# Shaping an antibody against a sugar maple RNase H domain

Let's begin with an arginine. It sits on a helix among hydrophobic neighbours, offering a positive tip and a long, greasy stem. It belongs to our target, an RNase H type-1 domain-containing protein from Acer saccharum.

Here is the target: MEDEQASEFQWKLHVDGSSNTHGSGAGIVITTPEGDAVECAMRFDFKATNNQAEYEALLAGLRVCIALGADELEIYSDSQVVVNQVLDEYQAREEHTIAYLDIAKRLLRKFKMYKIR

And here is our starting antibody Fv: VH: EVQLVESGGGVVQPGRSLRLSCAASGFEVYVYDMHWVRQAPGKGLEWVAVITAPLAITYYADSVKGRFTISRDNSKSTLYLQMNNLRAEDTAVYYCARDILYLSSSTSQIIRIIDYWGQGTLVTVSS VL: QSVLTQPPSVSAAPGQKVTISCSGSSSKFVSAYISWYQQLPGTAPKLLIYDNNQRASGIPDRFSGSKSGTSATLGITGLQTGDEADYYCGTFDESGYRWVFGGGTKLTVL

Computed backbone of the complex, before any changes:
């Protein structure tokens, strides 16, 4: 009898970006296939709009997941704009947003499998 | 496979300019923060500059600010360092370096590491 | 800004152990994440240790790192002549958005 592969074996990434008058930050939670959850917070030394902060959180999370060797990744973002832009449901028109989206898509191609909600 | 290859070094007179290039393969240079780090002959490593991804925000060491400009060409996956008004103290091997994000096993904070360095290119500023 | 201080040189015989220190004068050092880089003669630096004590991929376990208070230490056991190199500690300074390196330590294997 073959060993059963767990269908829910996957990496999970939750992202939340924030901005204030003194800078911007990212809240990131990474869950490993073993079920360990890791919470991270980081601050950026530059002022960002809320949309920029949400993308910065997504990119930081994706970069860490790649460095950890994640191959199947489920991604959760509170920003419907970011989610729908990644899914090609919304068009990105602003120059910085186009740059963020291009990078996000290139990082996502490094995973064997992903979904974003 | 990740590779970084610097070029453009040489011998120049004080006050002149030189542009260094760093060709990246195995990854796109605009996806990560990229740094220049230099090493004067017989001396240690000195950080010079960074360009951030994706917004290309730049930071410089005080010793080079106003004279050096870090940039990149995304279509060529190449990082540049434009060095103007060169001085004798700028004589060094110049390395490009890739900065990646990782996770601390002890604090669960996002940390940075330099995971790849180029081979370096020598700049000699002498009269 | 932050300064990382290393001894200029250390030496030991093949097969022995050596330690290389890295100390910071700033309160930021206590919360810093120290990396160690090996630079073999005529070559570029290479990552050995990150996150104070984690070995980079492919680095043998005879290389180790630790950090306590205002000092970090690279340990090398079972010294080989191929370990003869310069060793740098480094950390990313978030407030200045830049890497800071120690002055380097030359290891001679006699």
């Amino acid at each position: 009898m073959e060993d059963e592969q767990a269908s829910e074996f996957q990496w999970k990434l939750h992202v939340d970006g924030s901005s204030n008058t003194h800078g911007s930050g990212a809240g990131i939670v990474i869950t490993t296939p073993e079920g360990d959850a890791v919470e991270c917070a980081m601050r950026f030394d530059f002022k960002a709009t809320n949309n920029q902060a949400e993308y910065e959180a997504l990119l930081a999370g994706l970069r860490v997941c790649i460095a950890l060797g994640a191959d199947e990744l489920e991604i959760y973002s509170d920003s419907q704009v970011v989610v729908n832009q990644v899914l090609d449901e919304y068009q990105a028109r602003e120059e910085h947003t186009i740059a963020y989206l291009d990078i996000a898509k290139r990082l996502l191609r490094k995973f064997k499998m992903y979904k974003i909600r | 496979e990740v590779q970084l290859v610097e070029s453009g070094g040489g011998v120049v007179q004080p006050g002149r300019s030189l542009r260094l290039s760093c060709a990246a393969s195995g990854f796109e240079v605009y996806v990560y923060d990229m740094h220049w780090v230099r090493q004067a002959p017989g001396k240690g490593l000195e950080w010079v500059a960074v360009i951030t991804a994706p917004l290309a925000i730049t930071y410089y060491a005080d010793s080079v600010k106003g004279r050096f400009t870090i940039s990149r060409d995304n279509s060529k996956s190449t990082l540049y360092l434009q060095m103007n008004n060169l001085r004798a103290e700028d004589t060094a091997v110049y390395y490009c370096a890739r900065d990646i994000l990782y996770l601390s096993s002890s604090t669960s904070q996002i940390i940075r590491i330099i995971d790849y360095w180029g081979q370096g290119t020598l700049v000699t500023v002498s009269s | 800004q932050s300064v990382l201080t290393q001894p200029p040189s250390v030496s030991a015989a093949p097969g022995q152990k050596v330690t290389i220190s890295c100390s910071g004068s700033s309160s930021k050092f206590v919360s810093a994440y120290i990396s160690w880089y090996q630079q073999l003669p005529g070559t570029a630096p290479k990552l050995l240790i990150y996150d104070n004590n984690q070995r980079a991929s492919g680095i043998p376990d005879r290389f180790s790192g630790s950090k306590s208070g205002t000092s970090a230490t690279l340990g090398i056991t079972g010294l080989q002549t191929g370990d003869e190199a310069d060793y740098y500690c480094g950390t990313f300074d978030e407030s200045g958005y830049r890497w800071v390196f120690g002055g380097g330590t030359k290891l001679t294997v006699l």

Every structure and binding outcome we discuss is predicted by a model rather than measured. HC and LC mark the antibody's heavy and light chain residues, and unmarked residues are the target's. Numbering is sequential along each chain.

At the outset, the first HC loop meets our arginine, Arg63, and another, Arg106. The second lies against Tyr100 and Ile103, and the third bridges a helix and the neighbouring strands.

## 1. HC Val31Ile and LC Glu94Ser

HC Val31 rests against Ile103 and Leu107, its backbone hydrogen bonded to Arg63. LC Glu94 grazes Arg43 and Asp45.

Computed binding goes up, and this design becomes the current lead. HC Ile31 keeps the hydrogen bond and Leu107, while LC Ser94 makes no lasting contact. The contacts offer no clear explanation, and either substitution could be responsible.

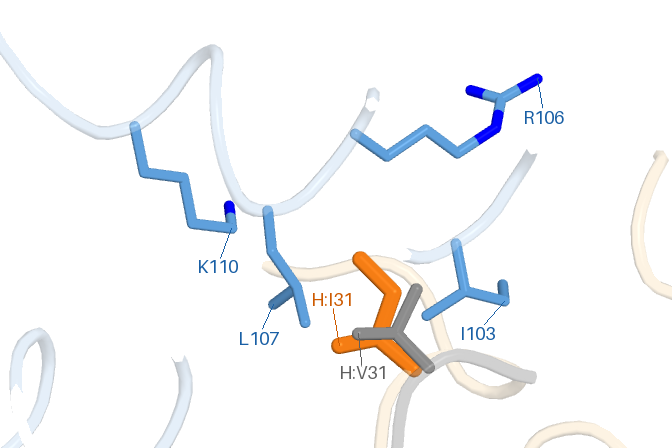
HC Val31Ile, with the old side chain gray, the new one orange, and target residues Ile103, Arg106, Leu107 and Lys110 blue. These views use one predicted model apiece and draw its polar contacts as dashes; only those that persist from model to model count as bonds in the text.

## 2. HC Leu55Pro and HC Asp99Glu

HC Leu55 lies against His96 and Tyr100, while HC Asp99 has no regular target partner.

Computed binding goes down sharply, and the antibody cannot be placed reliably. Proline may distort the second loop, though we cannot separate the substitutions.

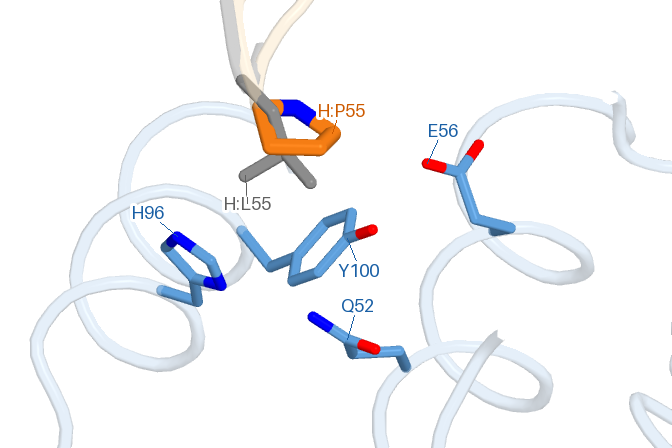
HC Leu55Pro laid onto the earlier pose, near His96 and Tyr100.

## 3. HC Pro54Leu and HC Tyr59Arg

Next door, HC Pro54 nestles among Leu59, Tyr100 and Ile103. HC Tyr59 brushes Asp45.

Again computed binding goes far down, leaving no dependable arrangement to inspect. A reshaped loop or the added charge could be the cause.

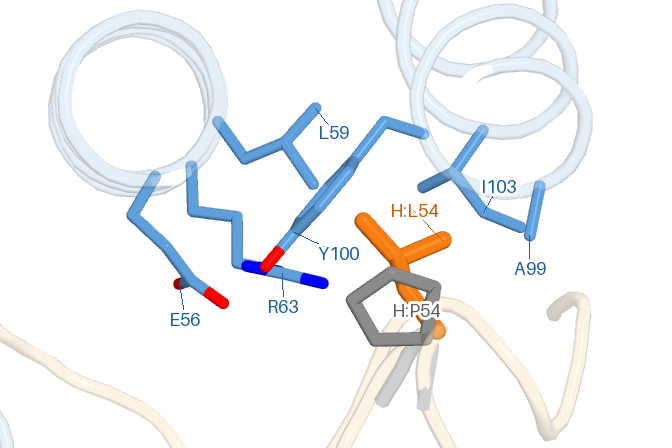
HC Pro54Leu laid onto the earlier pose, near Leu59, Tyr100 and Ile103.

## 4. HC Pro54Val

Now the same proline, in the same hydrophobic patch, changes alone.

Computed binding goes down steeply, with no convincing placement. Valine is hydrophobic too, so proline's ring shape or backbone constraint probably matters.

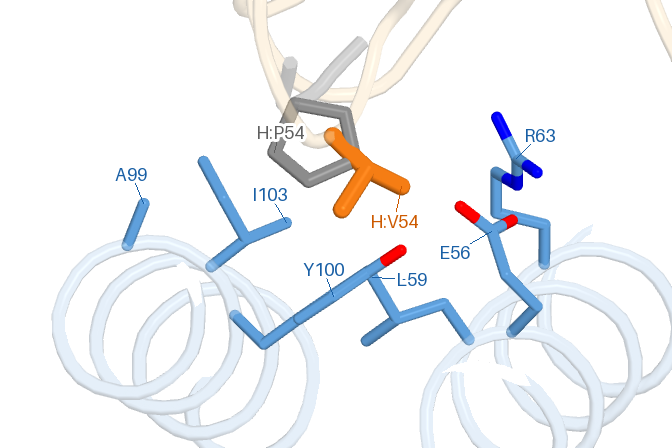
HC Pro54Val beside Leu59, Ala99, Tyr100 and Ile103.

## 5. HC Tyr30Asp

HC Tyr30 leans on Ile103 and Arg106 and hydrogen bonds to the latter.

Up goes computed binding, and we have a new current lead. HC Asp30 gives up the ring's packing and forms a salt bridge with Arg106. A compact, complementary charge apparently suits this spot better.

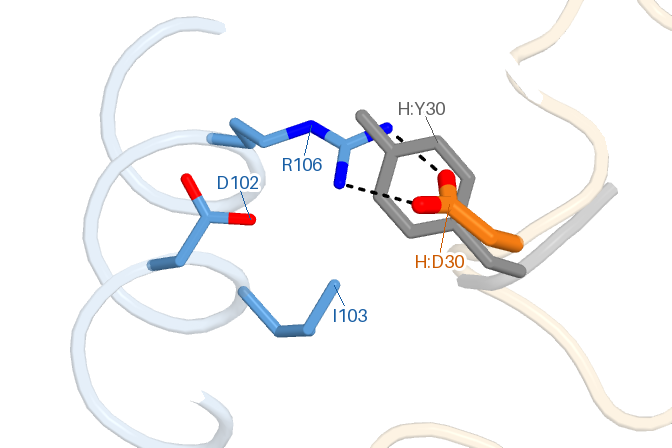
HC Tyr30Asp beside Asp102, Ile103 and Arg106.

## 6. HC Glu28Ala and HC Tyr102Arg

HC Glu28 also forms a salt bridge with Arg106, and HC Tyr102 covers Ala67 and Leu68.

This pair takes computed binding down. HC Ala28 loses the bridge, HC Arg102 retains only Ala67, and HC Ile110 leaves Met42. Both substitutions make the antibody more positive, which plausibly suits these target arginines poorly.

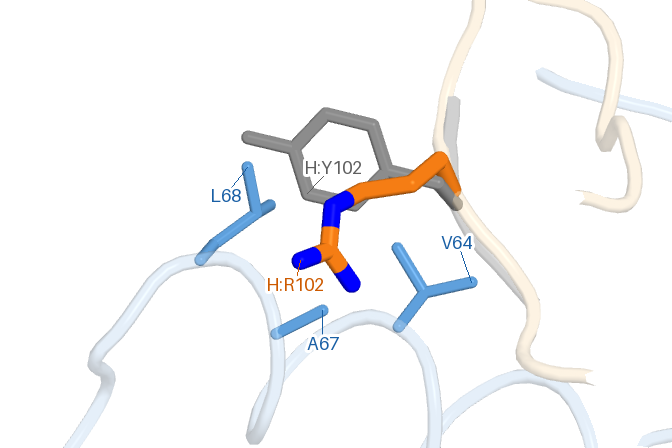
HC Tyr102Arg beside Val64, Ala67 and Leu68.

## 7. HC Tyr32Asp and HC Tyr102Thr

HC Tyr32 skims Arg63, Ile66 and Lys110, while HC Tyr102 still covers Ala67 and Leu68.

Computed binding goes up, so both substitutions join the current lead. HC Asp32 makes a salt bridge with Arg63, and HC Thr102 touches the helix only lightly. HC Glu28 settles against Arg106 and HC Leu103 against Leu68, although HC Ile110 loses Met42. The bridge is an appealing explanation, but the smaller threonine may also make room for its neighbour.

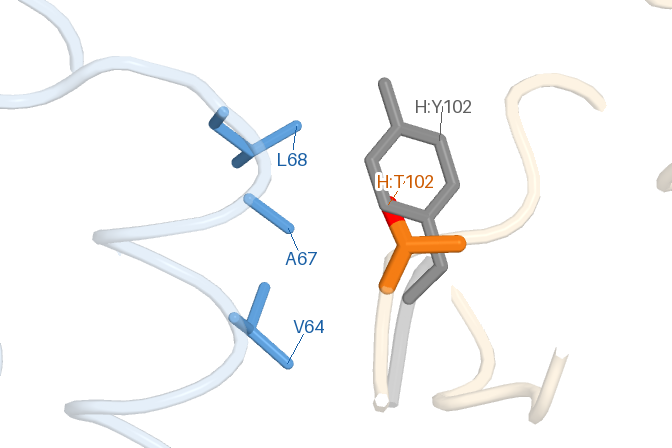
HC Tyr102Thr beside Val64, Ala67 and Leu68.

## 8. HC Asp30Glu

HC Asp30 pairs with Arg106. What happens with the same charge on a longer arm?

Computed binding goes down. HC Glu30 keeps the bridge and packs against Arg106, but HC Asp32 loses its bridge to Arg63. The extra length may shift the loop.

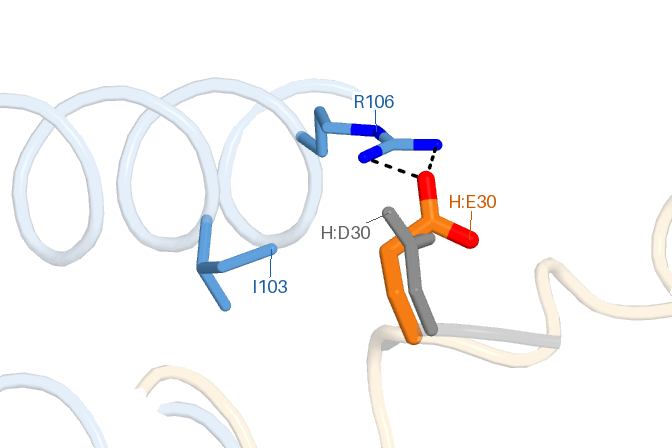
HC Asp30Glu beside Ile103 and Arg106.

## 9. HC Ile110Phe

Over in the third loop, HC Ile110 sits against Cys40 and Val64.

Computed binding is essentially unchanged, and the current lead stays. The ring additionally reaches Ile28, Ala41, Met42 and Ala60, and HC Leu101 gains Val64, but HC Leu103 loses Leu68. Perhaps these effects cancel. Notice that more contact need not mean a better design.

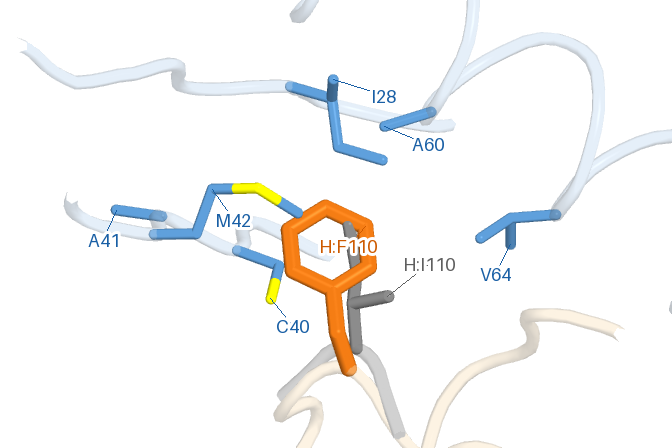
HC Ile110Phe among Ile28, Cys40, Met42 and Val64.

## 10. HC Thr102Lys

HC Thr102 makes glancing contact with Val64, Ala67 and Leu68.

With lysine, computed binding goes down. It only brushes Val64 and Ala67, and HC Leu103 loses Leu68. A long, charged side chain seems ill suited to this hydrophobic stretch.

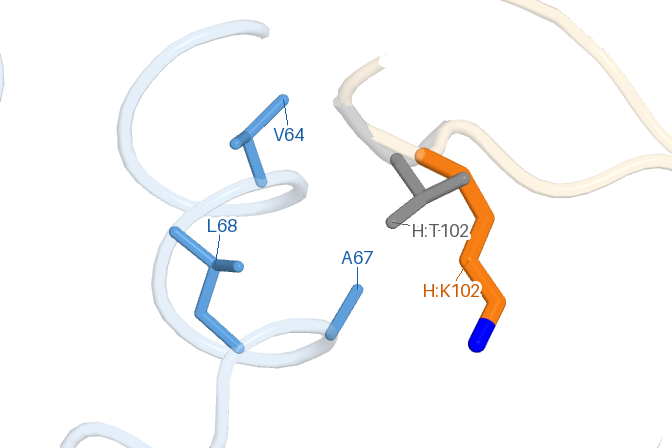
HC Thr102Lys beside Val64, Ala67 and Leu68.

## 11. HC Leu55Pro and HC Thr102Lys

This design replaces both HC Leu55, against His96 and Tyr100, and the lightly touching HC Thr102.

Computed binding goes down a long way. HC Pro55 meets Phe46 instead, and HC Lys102 finds no stable partner. HC Pro54 loses Ala99, and HC Leu103 loses Val64. Since the lysine alone costs less, the proline probably adds damage by unseating the second loop.

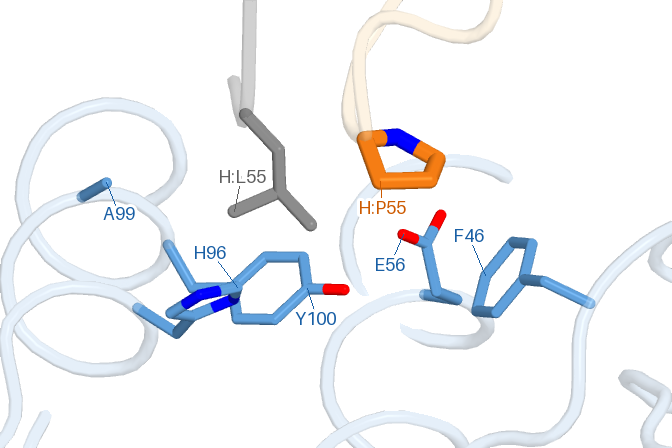
HC Leu55Pro with Phe46, His96 and Tyr100.

## 12. HC Glu28Lys and HC Ile31Phe

HC Glu28 lies along Arg106 and pairs with its charge. HC Ile31 now contacts Ile103, Arg106 and Leu107, its backbone bonded to Arg63.

Computed binding goes down heavily. HC Lys28 hardly reaches Arg106. HC Phe31 keeps the old contacts and adds Lys110, but the Arg63 salt bridge breaks and HC Asp30 approaches the similarly charged Asp102. Charge repulsion, ring bulk or both may displace the loop.

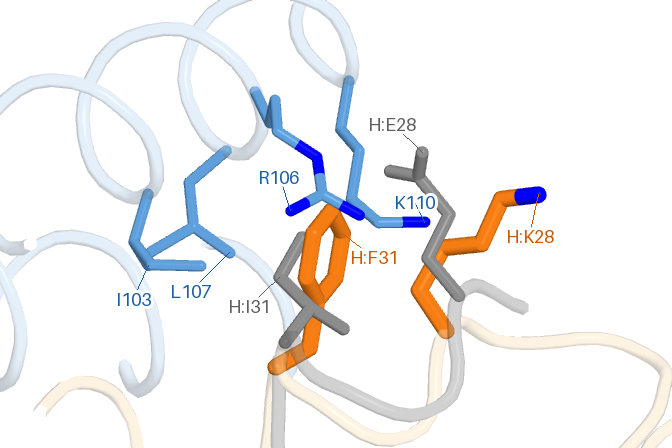
HC Ile31Phe and HC Glu28Lys with Ile103, Arg106, Leu107 and Lys110.

## 13. HC Pro54Tyr

We return to HC Pro54, here among Leu59, Ala99, Tyr100 and Ile103.

Down goes computed binding. Tyrosine trades Ala99 for Glu56 and a hydrogen bond to Arg63. Meanwhile, packing on Arg106 and Leu68 is lost elsewhere, and HC Asp30 nears Asp102. Accommodating the ring likely disturbs the other loops.

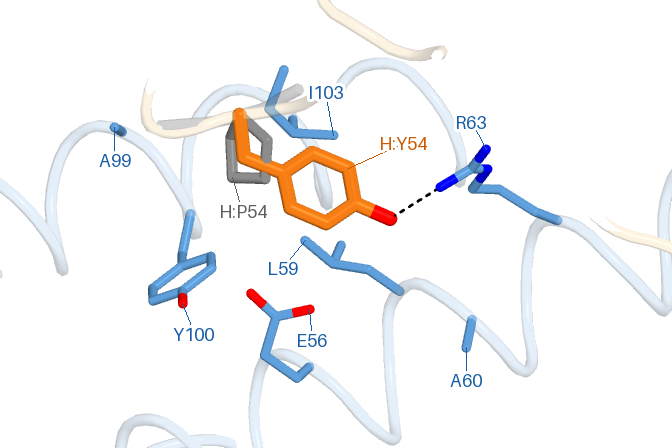
HC Pro54Tyr among Glu56, Leu59, Arg63, Tyr100 and Ile103.

## 14. HC Leu55Arg and HC Gln109Glu

HC Leu55 rests on His96 and Tyr100, and HC Gln109 grazes Cys40 and Ala41.

Computed binding goes down here. HC Arg55 meets Phe46 instead, HC Glu109 has no settled contact, and HC Ile31 and HC Pro54 lose some packing. Leaving the His96 and Tyr100 rings may be the cost, though neither substitution is isolated.

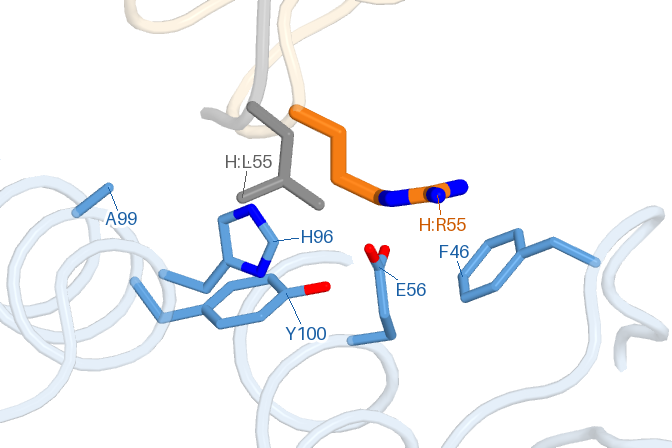
HC Leu55Arg with Phe46, His96 and Tyr100.

## 15. HC Ile31Gln

Recall that the HC Ile31 side chain contacts Ile103, Arg106 and Leu107.

Glutamine sends computed binding far down. The backbone hydrogen bond survives, but the side chain holds only Leu107. The Arg63 salt bridge disappears, HC Pro54 loses Ala99, and HC Asp30 nears Asp102. A hydrophobic anchor here probably positions the acids on either side.

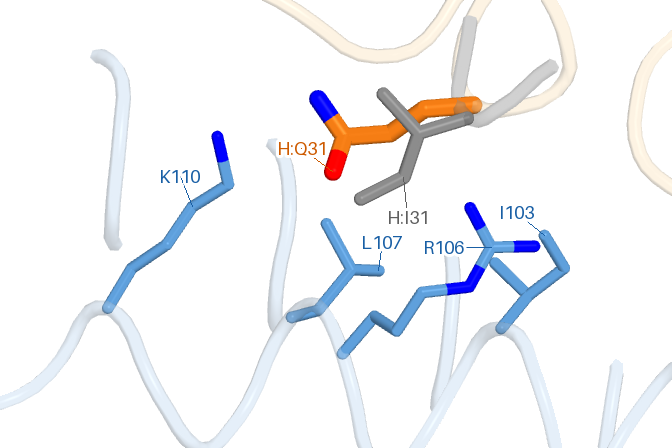
HC Ile31Gln beside Ile103, Arg106 and Leu107.

## 16. HC Asp32Ser and HC Tyr59Phe

HC Asp32 bridges to Arg63, and HC Tyr59 lightly touches Asp45.

Computed binding goes down. Neither replacement holds a target contact, HC Leu103 loses Leu68, and HC Asp30 approaches Asp102. The missing bridge is the likeliest cause, though the other substitution may contribute.

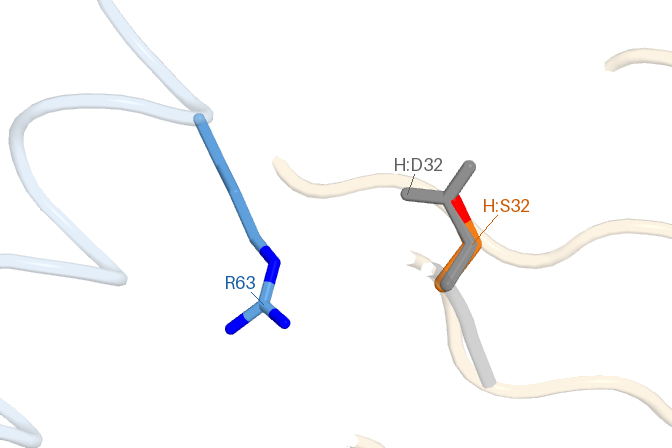
HC Asp32Ser beside Arg63.

## What this target wants

Design 7 is best overall, with computed binding far above the start. It carries HC Tyr30Asp, HC Val31Ile, HC Tyr32Asp, HC Tyr102Thr and LC Glu94Ser.

Here is its sequence: VH: EVQLVESGGGVVQPGRSLRLSCAASGFEVDIDDMHWVRQAPGKGLEWVAVITAPLAITYYADSVKGRFTISRDNSKSTLYLQMNNLRAEDTAVYYCARDILTLSSSTSQIIRIIDYWGQGTLVTVSS VL: QSVLTQPPSVSAAPGQKVTISCSGSSSKFVSAYISWYQQLPGTAPKLLIYDNNQRASGIPDRFSGSKSGTSATLGITGLQTGDEADYYCGTFDSSGYRWVFGGGTKLTVL

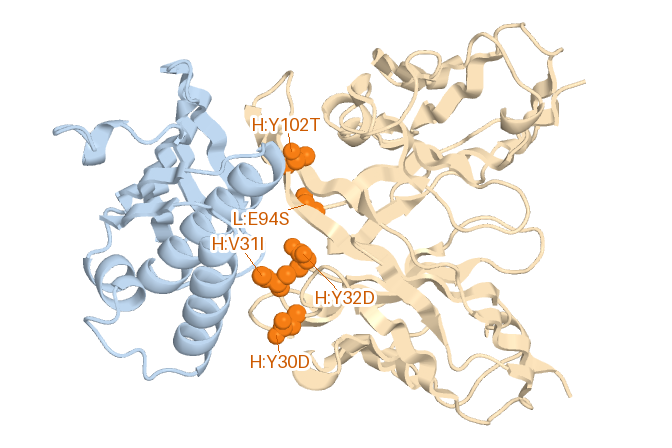
The final complex, with the target pale blue, the antibody pale orange, and side chains that differ from the start as orange spheres.

The predictions favor acids facing the arginines: HC Glu28 and the short HC Asp30 at Arg106, and HC Asp32 at Arg63. Among them, aliphatic HC Ile31 meets Ile103 and Leu107. HC Pro54 and HC Leu55 hold the patch around Tyr100, while hydrophobic HC Leu101, HC Leu103 and HC Ile110 cover the helix and strands, alongside a small, neutral HC Thr102.

They argue against replacing that proline, lengthening HC Asp30, making HC Ile31 polar, or adding positive charge at the positions tried. And when a larger side chain gains contacts, check what its neighbours lose.